Q: How does an antibody hold a site where exposed hydrophobic side chains lie among charged groups and backbone that needs hydrogen-bond partners? That is the problem on the molybdopterin synthase sulfur carrier subunit.

The target sequence is: MTILLFGITKDIIGSATLKLNTSDEKELQIRTVGELKNYLGEHYPKLNTLSSLAVAVNSTFAENESLVNEKDEIALIPPVSGG

The starting antibody Fv is: VH: EVQLVESGGGLVQPGGSLRLSCAASGFTFNGFIINWVRQAPGKGLEWVGEILTFGGYVTTHYAESVKGRFTISRDDSKNSLYLQMNSLKTEDTAVYYCAREPVFRRLLENGDRNIFPWGQGTTVTVSS VL: DIVMTQTPLSLSVTPGQPASISCKSSQSLTDINGLTLLNWVLQKPGQSPQRLIYEVSNRASGVPDRFSGSGSGTDFTLKISRVEAEDVGVYYCMQENVTPTFGQGTKLEIK

Predicted structure:
Amino acid sequence: MTILLFGITKDIIGSATLKLNTSDEKELQIRTVGELKNYLGEHYPKLNTLSSLAVAVNSTFAENESLVNEKDEIALIPPVSGG
Amino acid sequence: EVQLVESGGGLVQPGGSLRLSCAASGFTFNGFIINWVRQAPGKGLEWVGEILTFGGYVTTHYAESVKGRFTISRDDSKNSLYLQMNSLKTEDTAVYYCAREPVFRRLLENGDRNIFPWGQGTTVTVSS
Amino acid sequence: DIVMTQTPLSLSVTPGQPASISCKSSQSLTDINGLTLLNWVLQKPGQSPQRLIYEVSNRASGVPDRFSGSGSGTDFTLKISRVEAEDVGVYYCMQENVTPTFGQGTKLEIK
């Protein structure tokens, strides 16, 4: 799956995009937005310092229980300043 | 009918301030990135910064050469963005463009011939 | 920041002949874990810039098929199969994999 990164998430992760290959992650199954957020927070702990982190899947905001697939476009939308 | 129009350029002294506008028509900012790109006289293009708008979320990013001096903001009531430029230097002299691109690649599949519009530019001259 | 280097800086072409512009990045754009966000932008005389190519090889809608992009790693190429008078202007490559940066530009002229 391809993760699109913006604002401070781009700085934290160091790229405008991140590709996760869940077929190579034998023990790691990322099936939901919530599981994706947990995975990213473990690998990039500075994400956990953000006041919010919205996720959009294929141009639609998604809840933590929303499913994610290998072909999805996933955008991380960090908070506005003061937010 | 999709357009971006820059305005607010002018002559300003070093150390001064100026606010540029980028007015959108034919679309709203949601789901798009708006870039500010500048071109010094007789020179190439230089990225200045970006603003992303999606839902209630807004995120900005800046080139190192302008970070701390330039701020991008938006006014939804006027469907416009602003580039506030402070502590101006002579090397900030340029034509300033705003340019749009989509957040999601799936919009590129629709064949929209105006998916990447640029404004006409507005000229900033920083001179003593 | 990633430095983008274009060659040649100037190109004079007889109408109907091909043209090729090279763009090299100071770091691999393919080794970044993600998409290769390499673009080509054209600025015609007296006009605002316009995006021709996105993600290495995809033509923006309305861009003629005589324009093609290719490349990977640090080496990218824009080709024009048959140059027309309307193709004159300055061509820039631009990466946005990290902080966006442009090449110096390649001026295309008709001789």

A: Every structure and binding change here is computed by a model rather than measured. With each chain numbered sequentially, the heavy loops cover target L4, F6, F61 and I77, while heavy E50 and R105 form salt bridges with target K10 and E73. The light chain hydrogen-bonds to target A16, T17 and K19. Each candidate is compared with the template, the best design so far.

Q: Does heavy I33L push affinity up or down?

A: Up, the model predicts, so it becomes the template. This CDR-H1 position rests against target F6 before and after, and heavy F104 gains contact with target N58. Leucine branches farther from the backbone than isoleucine, which may fit the F6 ring better.

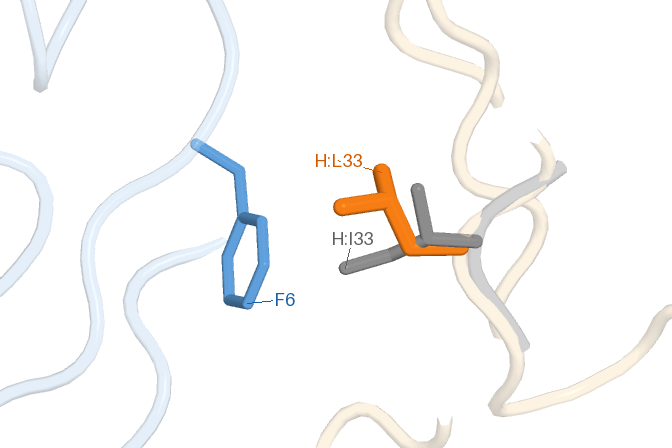
Heavy I33L beside target F6, with the old side chain gray, the new one orange and target residues blue. In every panel, a dashed line is a polar contact in that particular model; the discussion ignores those that don't recur across predictions.

Q: Would heavy V103A hurt the binder's grip?

A: No, predicted binding holds steady, and the template keeps valine. Alanine at this CDR-H3 position still reaches target F6. Heavy F104 loses target N58 and heavy R105 loses its salt bridge to target E73, apparently at little cost.

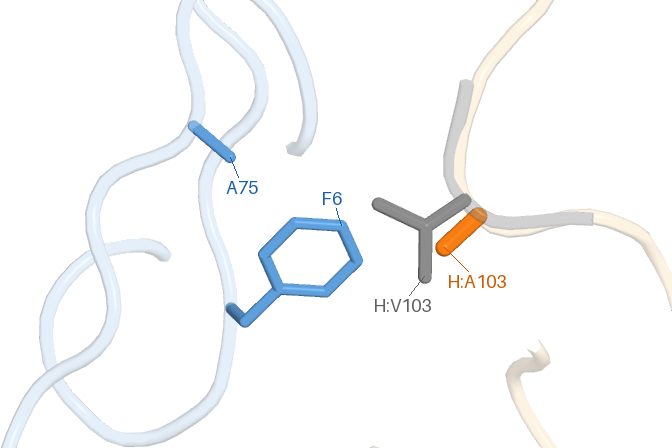
Heavy V103A with target F6 and A75.

Q: Could light I32E boost binding?

A: No, it is expected to stay level, so the swap is not kept. The CDR-L1 isoleucine only grazes target S15, and glutamate finds no lasting partner, perhaps leaving its charge in water. Heavy F54 and T59 pick up target T60 and I77, respectively, without evident benefit.

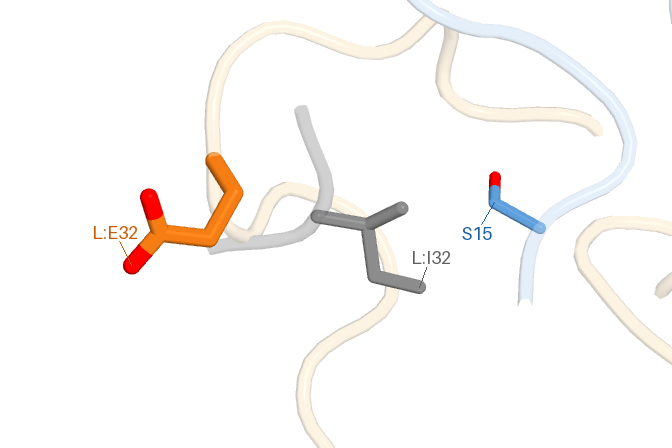
Light I32E with target S15.

Q: Which way does light D31S/E96Q move affinity?

A: Up, in the prediction, and both swaps join the template. Light position 31, in CDR-L1, has no stable target contact either way, and position 96, in CDR-L3, still just brushes target A16. Elsewhere, light I32 settles against target S15, heavy F54 and T59 gain target T60 and I77, and heavy Y57 loses I77. Removing negative charge may help the loops settle, but neither swap can be credited alone.

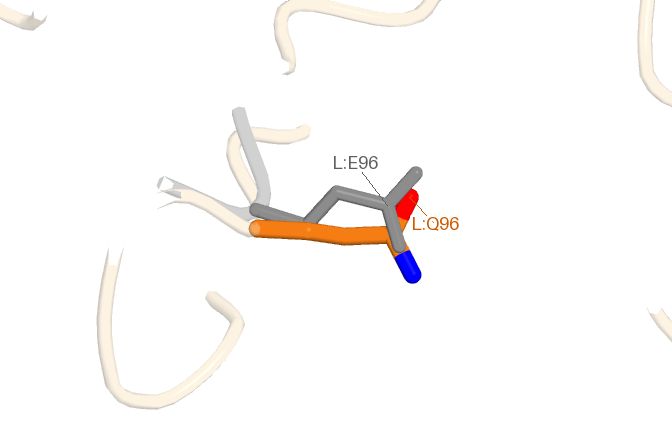
Light E96Q, with no target residue near enough to draw.

Q: Would light L35P weaken the hold on the target?

A: Yes, modelled binding falls sharply, so leucine stays. In CDR-L1 it lies against target T2, T17 and K19 and makes a backbone hydrogen bond to T17. Proline retains only the T17 packing. It has less reach, a constrained backbone and no amide hydrogen, any of which could explain the loss.

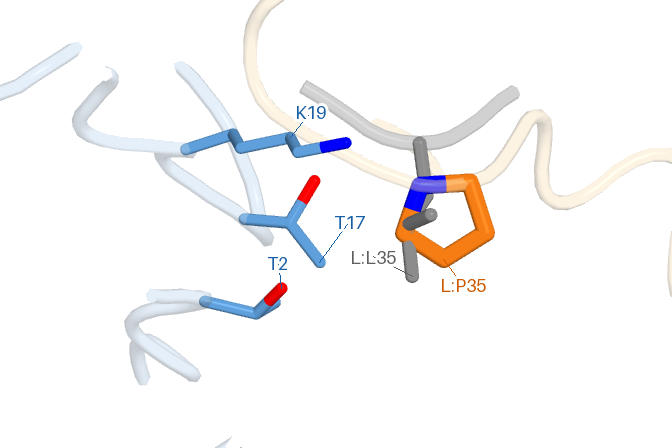
Light L35P with target T2, T17 and K19.

Q: Could heavy L33R strengthen binding?

A: No, it is predicted to reduce binding greatly, and it is dropped. Leucine sits against target F6, whereas the arginine candidate cannot be placed reliably, so its contacts are unknown. A long, charged side chain probably suits this hydrophobic spot poorly.

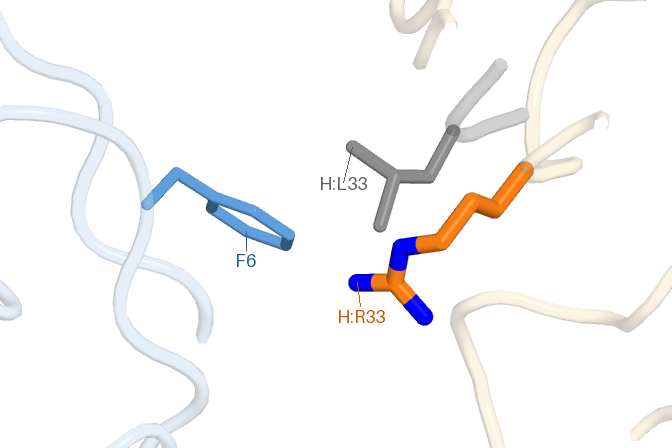
Heavy L33R with target F6.

Q: What is your view of heavy V103A/F116H: affinity up or down?

A: Down, by the model's estimate, and neither swap is kept. Alanine still touches target F6, and heavy position 116, also in CDR-H3, has no persistent target contact with either side chain. Heavy F104, however, loses target L4, A56 and N58, while heavy R106 gains packing with target E73 and light N33 with target L18. V103A alone is neutral on an earlier template, so the histidine or the combination may disturb the loop that presents F104.

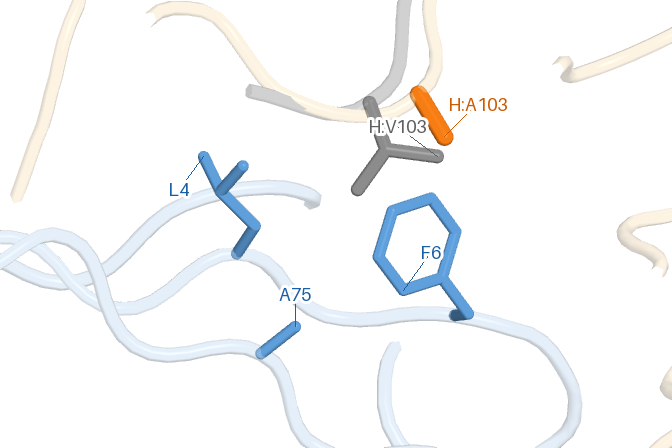
Heavy V103A with target L4, F6 and A75.

Q: Would light I32D/L35P loosen the grip?

A: Yes, predicted binding is far weaker, and the template stands. Aspartate gives up isoleucine's contact with target S15 and only skims target K19. Proline again loses target T2, K19 and the hydrogen bond to T17, though light N33 gains target L18. Since L35P alone causes a large drop, it is probably enough to explain this one.

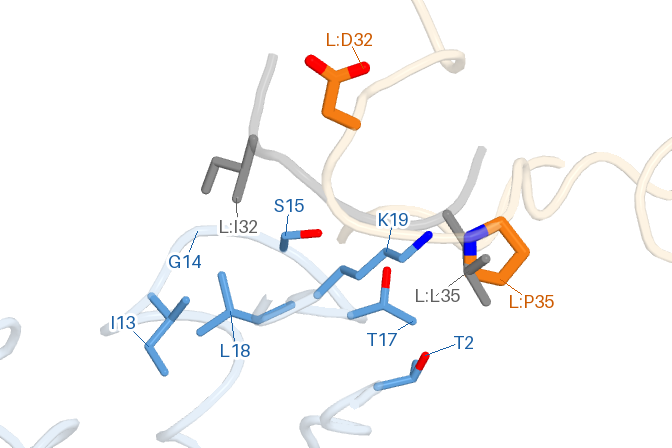
Light I32D/L35P with target residues including T2, S15, T17 and K19.

Q: Could light I32D by itself raise affinity?

A: No, computed affinity stays about level, and isoleucine remains. Contact with target S15 disappears and heavy T59 loses target I77, while heavy H61 gains target K10 and light N33 gains target L18. Both acidic replacements are tolerated, suggesting that this side chain contributes little.

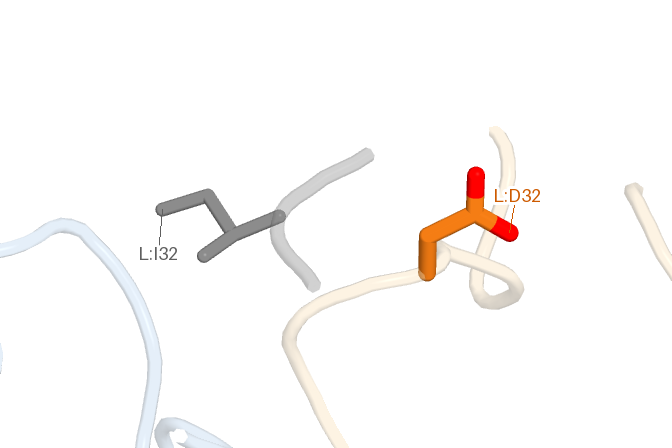
Light I32D, with the old binder laid onto the new pose and no target residue near enough to draw.

Q: Does heavy V58I send affinity higher or lower?

A: Neither, it seems from the prediction, so valine stays. Both residues meet target V80 from CDR-H2, and the extra carbon finds no new partner. Heavy F54 and T59 lose target T60 and I77, contacts that seem to come and go without much consequence.

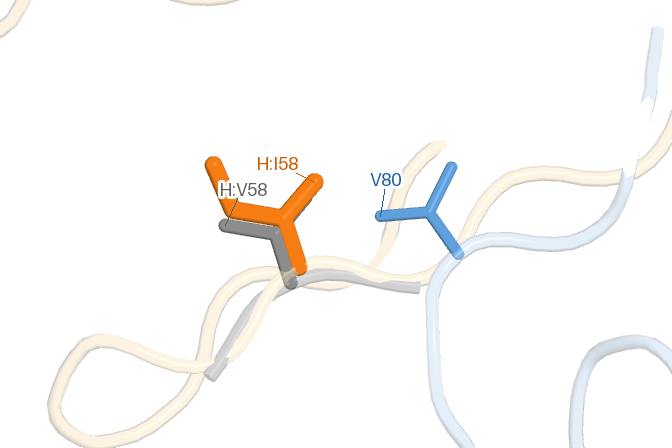
Heavy V58I with target V80.

Q: Would heavy F54Y/F104I hurt binding?

A: Yes, severely in the model, and both phenylalanines stay. Heavy F54, in CDR-H2, covers target A56, S59, T60, F61 and I77. Heavy F104, in CDR-H3, covers target L4, A56, N58, S59, E73 and A75. The candidate has no trustworthy bound arrangement to compare. Tyrosine may bury an unpaired hydroxyl, and isoleucine may fail to replace a broad, flat ring, but their effects cannot be separated.

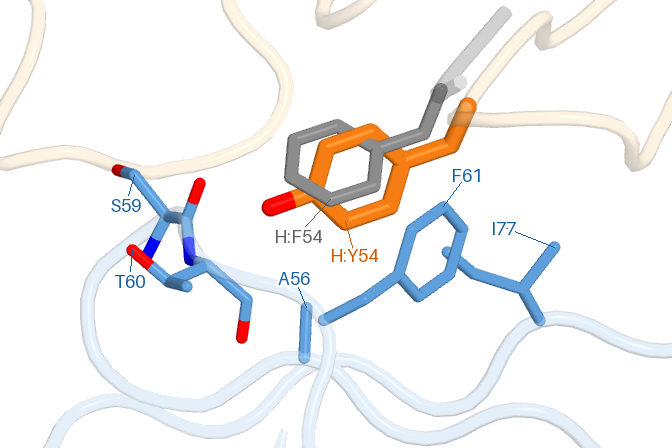
Heavy F54Y with target A56, S59, T60, F61 and I77.

Q: Could light L37V improve the hold?

A: No, a large loss is predicted, so it is set aside. This CDR-L1 leucine lightly touches target A16 and T17, and valine actually packs against A16. Elsewhere, heavy E50 loses its salt bridge to target K10 and light I32 leaves target S15, although heavy R106 gains a salt bridge to target E73. Leucine may support the arrangement of the loops, which would let a small swap act at a distance.

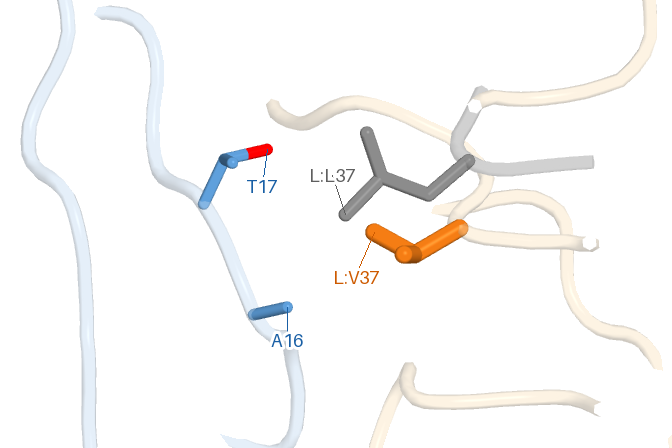
Light L37V with target A16 and T17.

Q: Where does heavy E50R take affinity, up or down?

A: Far down, according to the model, and glutamate is retained. From CDR-H2 it pairs with target K10, which sits in a helix. With arginine, no dependable complex emerges. The likely reason is that a bulkier, positive group now faces the positive lysine.

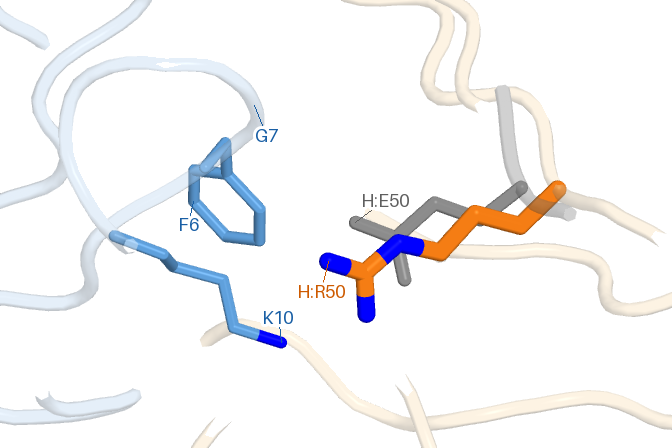
Heavy E50R with target F6, G7 and K10.

Q: Would light G34T harm the grip?

A: No, it improves predicted binding and enters the template. The CDR-L1 glycine has glancing contact with target T17, L18 and K19, and threonine has similarly faint contact with S15, T17 and K19. Heavy H61 gains target K10, while light I32 loses target S15. These contacts do not clearly explain the gain, though replacing flexible glycine may steady the loop.

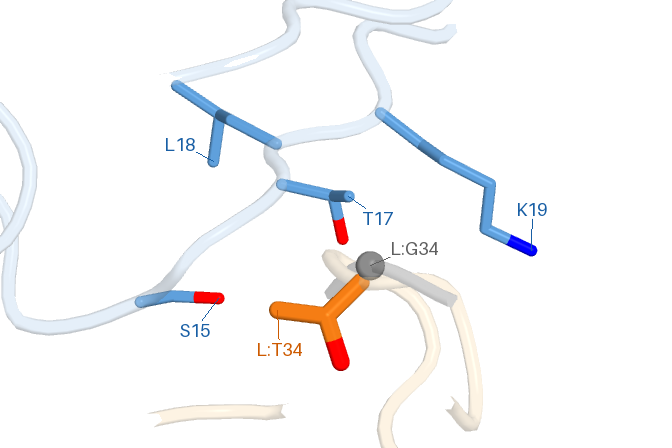
Light G34T with target S15, T17, L18 and K19.

Q: Could heavy R106S boost affinity?

A: No, it is expected to stay level, and the template keeps arginine. That CDR-H3 residue hydrogen-bonds to the backbone of target K71 and has a backbone hydrogen bond with target E73, whereas serine scarcely reaches E73. Light L35 also loses target K19. Heavy R105 adds packing against E73, which may compensate, and exposed hydrogen bonds often contribute little because water competes for them.

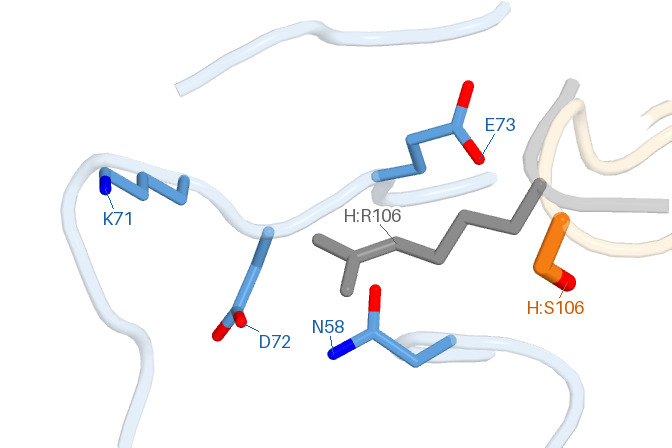
Heavy R106S with target N58, K71, D72 and E73.

Q: Which design comes out best overall?

A: The one carrying heavy I33L and light D31S/G34T/E96Q. It is predicted to bind far better than the start, with a confidently modelled interface.

Its sequence is: VH: EVQLVESGGGLVQPGGSLRLSCAASGFTFNGFLINWVRQAPGKGLEWVGEILTFGGYVTTHYAESVKGRFTISRDDSKNSLYLQMNSLKTEDTAVYYCAREPVFRRLLENGDRNIFPWGQGTTVTVSS VL: DIVMTQTPLSLSVTPGQPASISCKSSQSLTSINTLTLLNWVLQKPGQSPQRLIYEVSNRASGVPDRFSGSGSGTDFTLKISRVEAEDVGVYYCMQQNVTPTFGQGTKLEIK

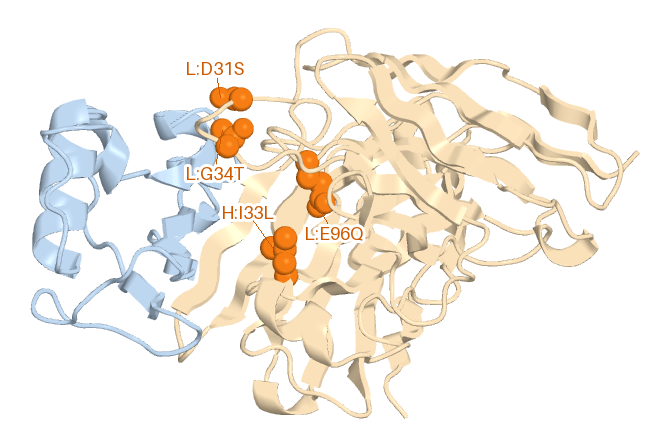
The whole final complex, with the target pale blue, the binder pale orange and side chains that differ from the start as orange spheres.

Q: What does this target want from a binder?

A: The predictions favor a hydrophobic center with matched charges around it. Target F6 takes aliphatic side chains at heavy 33, 52 and 103, with leucine the best of those tried at 33. Aromatic heavy F54, Y57 and F104 cover the neighboring surface. An acid at heavy 50 suits target K10, while heavy H61 meets target D11 and heavy R105 meets target E73.

On the light chain, they favor leucine at 35 and 37, threonine at 34 and the uncharged S31/Q96 pair, with backbone hydrogen bonds to target A16, T17 and K19 preserved. Light 32 and heavy 58, 103 and 106 tolerate the single swaps tried, without gain.

They argue against arginine at heavy 33 or 50, proline at light 35, valine at light 37, and the heavy pairs F54Y/F104I and V103A/F116H. Residues that hardly touch the target also deserve care, since changing them can move predicted binding either way.